Biochemist: The target is an XdhC family protein from Paenibacillus: VAERDADRAKRGGGSIRSHVFPKPRLTLFGAGPDARPLASFAAAAGFTVTVADWRAALCDRSFFPDAHKLLDGFPEETAGRIRWTPNDYVVIMTHHFRRDWELIRILSSHNLAYVGLLGSKRRTQRLLEGGSLPEHWHAPVGLPIGAEGPEEIAFSMVAELIQVYRTSRKRRLSYEAT

The starting minibinder is: MKFFDGEFEDKDVDKIKKIVKKPDAEYIYLEYKDKEGKTKVDLSIEFIDEDGEESYVDATLTVEEFKKVISN

Structural biologist: All structures and binding effects here are computed estimates that experiments would have to confirm.

Biochemist: The first design mutates the binder with F3E, in a loop where F3 lies against target F97, R98 and W101. How does it rank against the start?

Structural biologist: About level in predicted binding, so the start remains the parent, the design we build on. E3 only grazes target R98, suggesting the ring's contacts are dispensable.

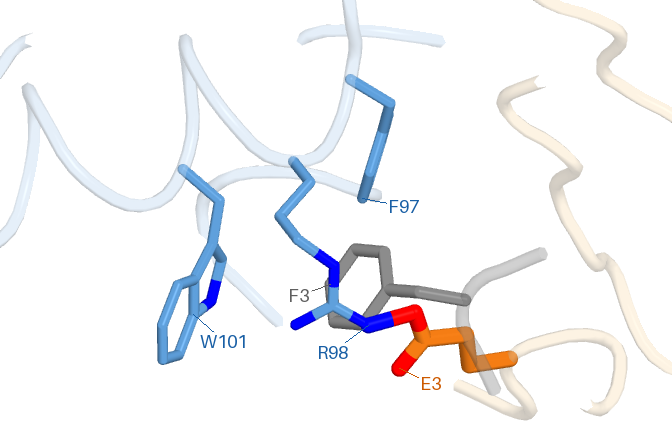
F3E beside target F97, R98 and W101, with the old side chain gray, the new one orange and target residues blue. In every panel, a dashed line is a polar contact in that particular model; the description keeps to bonds found in a majority of the models.

Biochemist: E31, on strand 1, has no steady target contact; E46, on strand 2, touches target F97 and forms salt bridges with R123 and R126. Do E31M and E46T favor complex formation?

Structural biologist: They are predicted to, and this becomes the parent. T46 keeps target F97 and hydrogen-bonds to R126 through side chain and backbone, while M31 brushes target P33. Binder D24 and E26 gain hydrogen bonds to target R126 and S120, respectively. Threonine suits strands and may seat this one better, though neither mutation is tested alone.

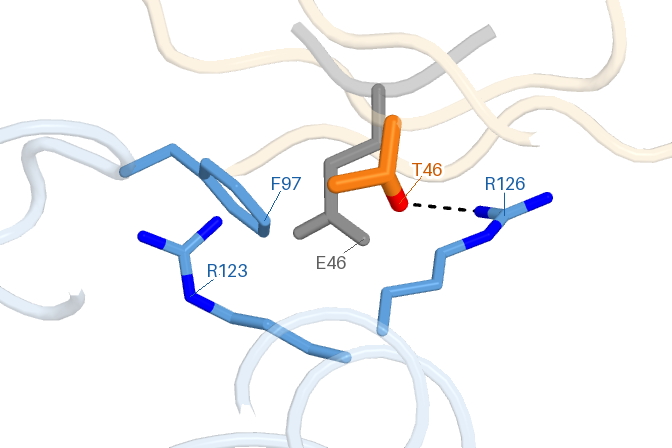
E46T with target F97, R123 and R126.

Biochemist: M31V and F47R replace residues that skim target P33 and R126, respectively. An improvement?

Structural biologist: No, a large predicted step backward. Neither new residue holds a contact, and the binder shifts, losing those D24 and E26 hydrogen bonds. Added positive charge near target R126 may contribute.

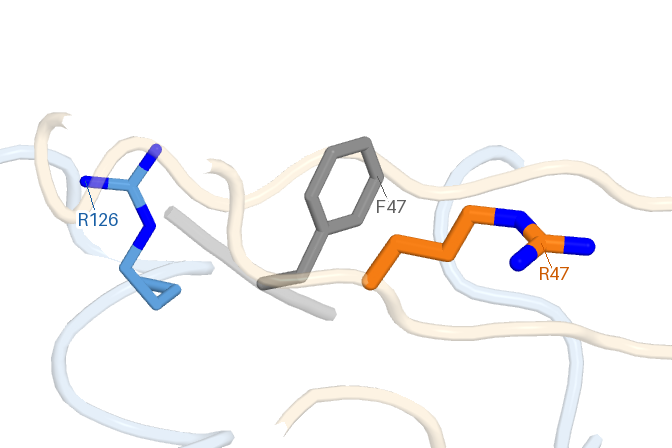
F47R with target R126.

Biochemist: Loop residue K35 rests on target A56, and I48, on strand 2, grazes target R122 and R126. Is K35V with I48Q a downgrade?

Structural biologist: Yes, a severe one in the predictions. No reliable bound arrangement emerges, so contacts cannot tell us which mutation is responsible.

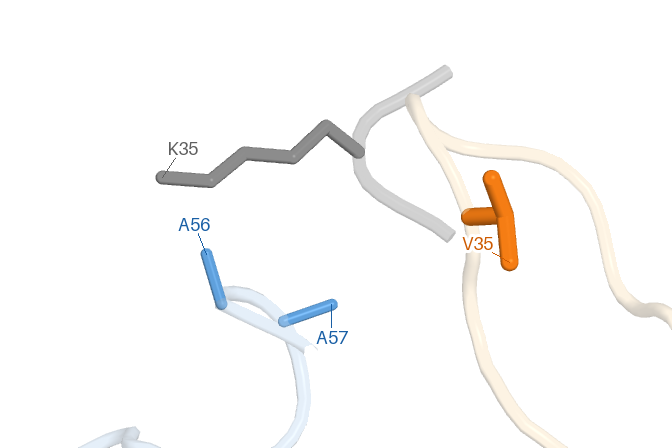
K35V, overlaid on the parent's placement, with target A56 and A57.

Biochemist: Next come F4Y, T46N and I48L. Loop residue F4 lies against target R98, T46 hydrogen-bonds to target R126, and I48 has only its light contacts. Is this a poorer binder?

Structural biologist: Yes, predicted to be far poorer. N46 still touches target F97 and R126 but loses the hydrogen bonds, while Y4 and L48 make no lasting contact. Asparagine may lack the geometry threonine supplies, though all three could contribute.

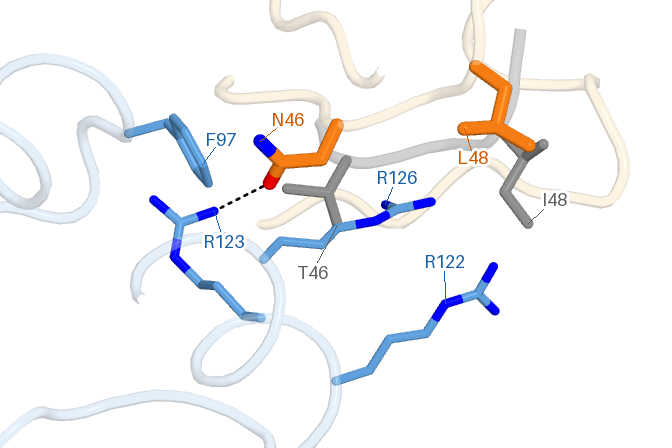
T46N and I48L with target F97, R122, R123 and R126.

Biochemist: F4Y with I48W again changes the residues beside target R98, R122 and R126, but keeps T46. Does it gain or lose affinity?

Structural biologist: It loses predicted affinity, although binder D24 gains a salt bridge to target R126. Y4 lets go of target R98, and W48 merely brushes target R126, so the extra bulk seems to buy no packing.

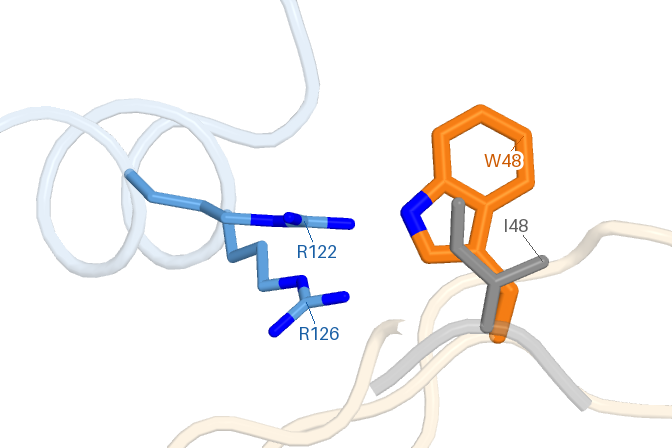
I48W with target R122 and R126.

Biochemist: On strand 1, Y29 has no steady target contact and D34 just reaches target A57. Where does Y29F with D34Q rank?

Structural biologist: Far below the parent, as computed, with no dependable complex. The pair removes a hydroxyl and a charge, but the parent's contacts don't explain the loss.

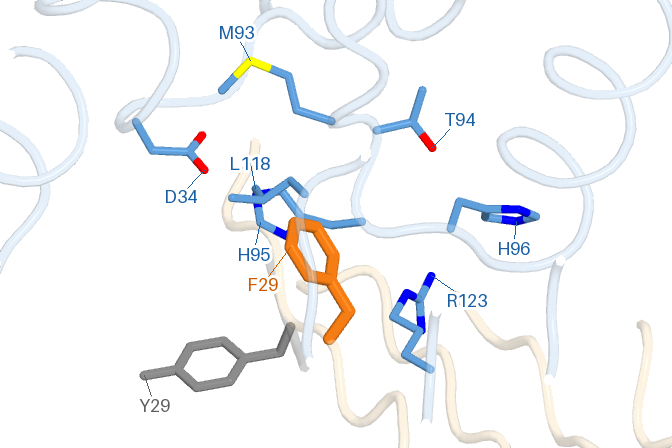
Y29F, overlaid on the parent's placement, with target D34, M93, T94, H95, H96, L118 and R123.

Biochemist: Does I48T alone, at that glancing contact with target R122 and R126, favor or disfavor the complex?

Structural biologist: The prediction favors it, making this the parent. T48 touches the same arginines lightly, and binder D24 gains a salt bridge to target R126. That bridge also appears in the I48W design, so it is unlikely to be the whole explanation. A small, polar, beta-branched residue may suit a strand beside charged neighbors.

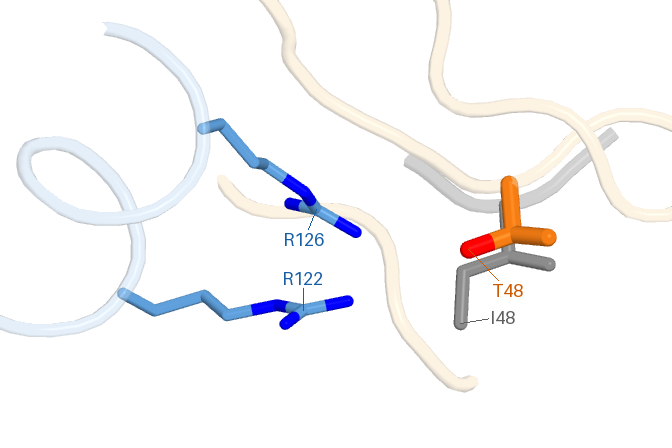
I48T with target R122 and R126.

Biochemist: L30, on strand 1, sits against target G32, P33 and H95. D42, on strand 2, pairs with target R55, and Y56, on strand 3, meets target F97 and R98. Do L30D, D42L and Y56F improve things?

Structural biologist: No, predicted binding falls sharply, and the binder finds no convincing placement. Putting charge into a packed site and removing a salt bridge are both plausible causes.

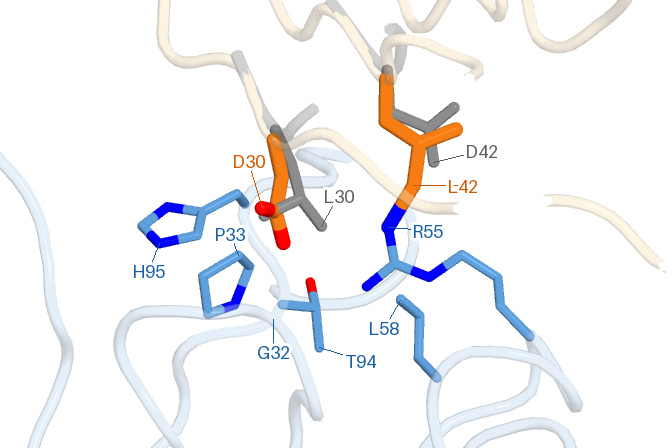
L30D and D42L with target G32, P33, R55, L58, T94 and H95.

Biochemist: K2P, F3A and F8I alter the N-terminal loop. Of these residues only F3 touches the target, at W101. Is that a downgrade?

Structural biologist: No, a predicted upgrade, and the new parent. None of the replacements contacts the target steadily, so contacts don't explain it. Proline might restrain the loop, but no single mutation can take the credit.

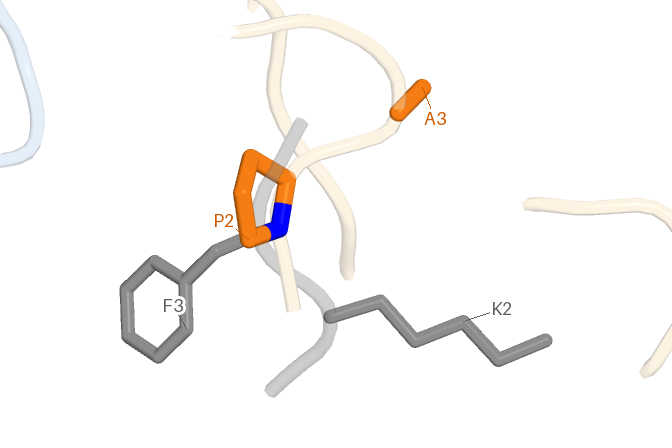
F3A and K2P, with the earlier binder overlaid on the new placement and no target residue near enough to draw.

Biochemist: Now D24Q, Y32V and S44L. Loop residue D24 bonds to target R126; Y32, on strand 1, leans on target R55 and L58; S44, on strand 2, hydrogen-bonds to the target's R123 and F97 backbone. A poorer binder?

Structural biologist: Yes, far poorer by prediction, with no trustworthy bound structure. Losing a charge, a ring and a hydroxyl together probably undermines several anchors.

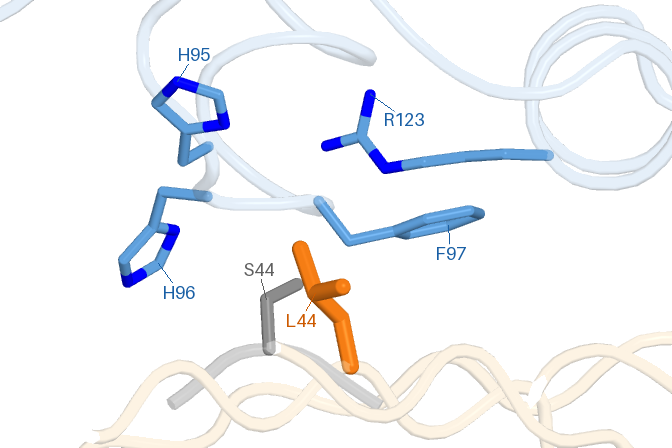
S44L with target H95, H96, F97 and R123.

Biochemist: Loop residue D5 grazes target H96. Tell me whether D5E gains or loses affinity.

Structural biologist: Neither; predicted affinity is about unchanged, and the parent stays. The longer E5 forms a salt bridge with target R98, while binder L30 loses target H95. These may offset, or a bridge from a flexible loop may be worth little.

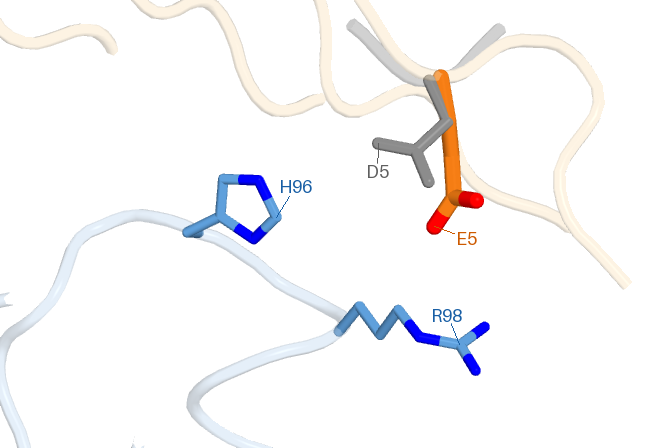
D5E with target H96 and R98.

Biochemist: How does L30F with K33M and E54R rank? L30 meets target G32, P33 and H95; K33, on strand 1, skims target A57; and E54, on strand 3, forms salt bridges with target R122 and R126.

Structural biologist: Level in the predictions, so it isn't kept. F30 adds target R55 and L58, M33 still skims target A57, and R54 trades the bridges for contact with target E129. Broader packing may balance the lost charge pairing.

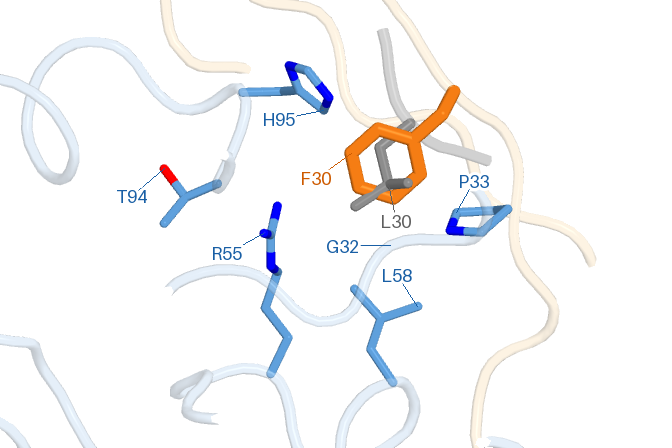
L30F with target G32, P33, R55, L58, T94 and H95.

Biochemist: Y32 lies on target R55 and L58, and K33 just reaches target A57. Do Y32N and K33L favor the complex?

Structural biologist: Computed binding hardly moves, and the parent stands. N32 keeps target R55, and L33 settles against target A57. Binder L30 exchanges target G32 and P33 for L58, so this patch appears able to repack.

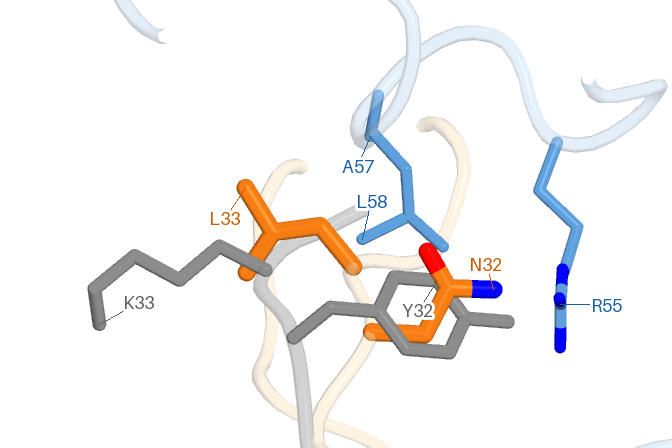
Y32N and K33L with target R55, A57 and L58.

Biochemist: L30I, K33R and S44N change the leucine on target G32, P33 and H95, the lysine near target A57, and the serine bonded to target F97 and R123. An improvement?

Structural biologist: No, a major predicted setback. I30 touches target P33 and L58, R33 stays marginal, and N44 meets target H95 without serine's hydrogen bonds. As with S44L, a larger residue may not fit beside the target's backbone, though neither design isolates that position.

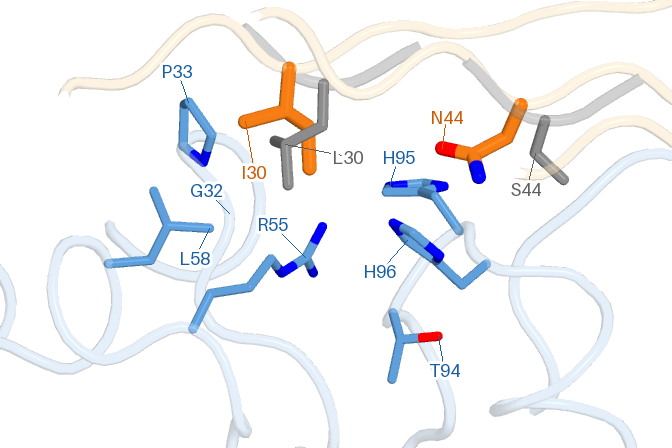
L30I and S44N with target G32, P33, R55, L58, T94, H95 and H96.

Biochemist: D5 and F47 lightly touch target H96 and R126, respectively, and L30 occupies the patch around target P33. Is D5Q with L30E and F47K a downgrade?

Structural biologist: Yes, a steep one as modelled, leaving no well-defined complex. It echoes the designs carrying L30D and F47R: charge at these hydrophobic positions may disturb the interface or the binder's fold.

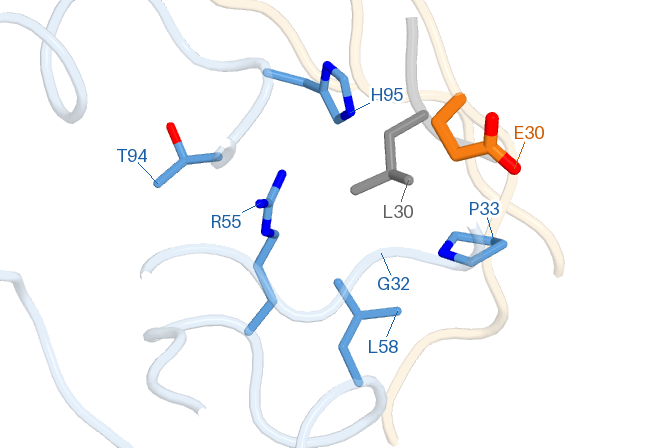
L30E, overlaid on the parent's placement, with target G32, P33, R55, L58, T94 and H95.

Biochemist: Loop residue A25 has no steady target contact. Does A25G make a poorer binder?

Structural biologist: Yes, it is expected to be much poorer. G25 grazes target R126, but binder D24 loses its bonds to that arginine and binder E26 leaves target R122. Binder D14 and I16 pick up contacts around target P33, D34 and R36. Glycine's flexibility probably loosens the loop that positions its acidic neighbors.

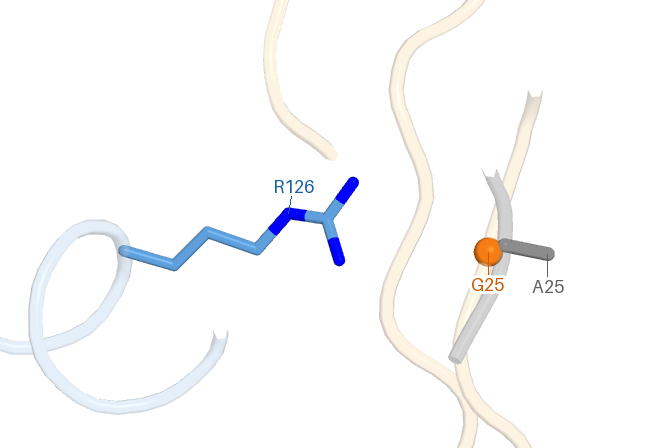
A25G with target R126.

Biochemist: Y56 rests on target F97 and R98. Does Y56R gain or lose affinity?

Structural biologist: It loses a great deal of predicted affinity. R56 touches the same residues, so the contacts alone don't explain it. I infer that a positive charge suits target R98 poorly, and that target F97 prefers an aromatic partner.

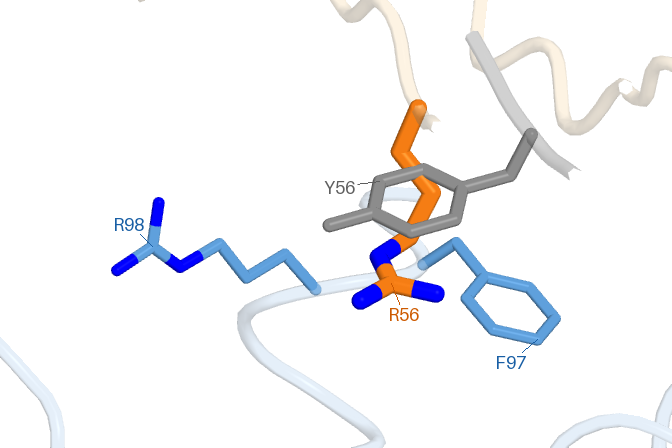
Y56R with target F97 and R98.

Biochemist: Which design is best overall?

Structural biologist: The one carrying K2P, F3A, F8I, E31M, E46T and I48T, predicted to bind far better than the start, with a confidently modelled interface: MPAFDGEIEDKDVDKIKKIVKKPDAEYIYLMYKDKEGKTKVDLSITFTDEDGEESYVDATLTVEEFKKVISN

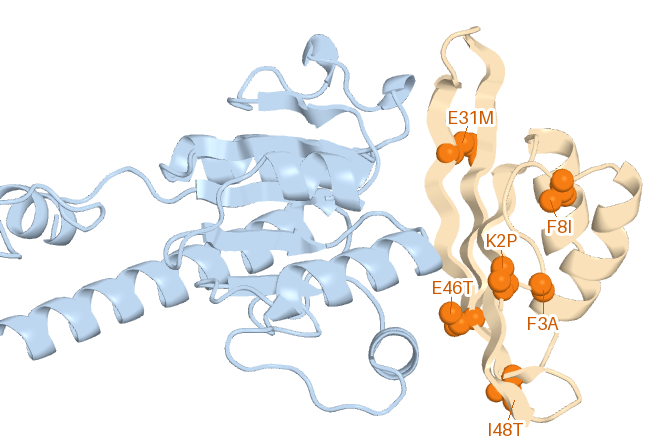
The final complex, with the target pale blue, the binder pale orange and side chains that differ from the start as orange spheres.

Biochemist: What does this target want from a binder?

Structural biologist: The predictions favor a sheet offering acids and small hydroxyl residues to the target's arginines. Binder D24, T46 and E54 engage target R126, binder E26 reaches target S120 and R122, and binder D42 pairs with target R55. Binder S44 and D58 hydrogen-bond to the target's backbone around F97, and threonine is preferred to isoleucine at binder position 48.

For packing, they favor binder I28 against target H95, leucine or possibly phenylalanine at binder position 30 against target P33, and binder Y56 against target F97. Binder positions 3, 5, 32 and 33 tolerate some change, and extra contacts need not help.

The clearest things to avoid in the binder are glycine at 25 and arginine at 56, each tested alone. Combined mutations also argue, less directly, against acids at 30, larger residues at 44, asparagine at 46 and positive charge at 47.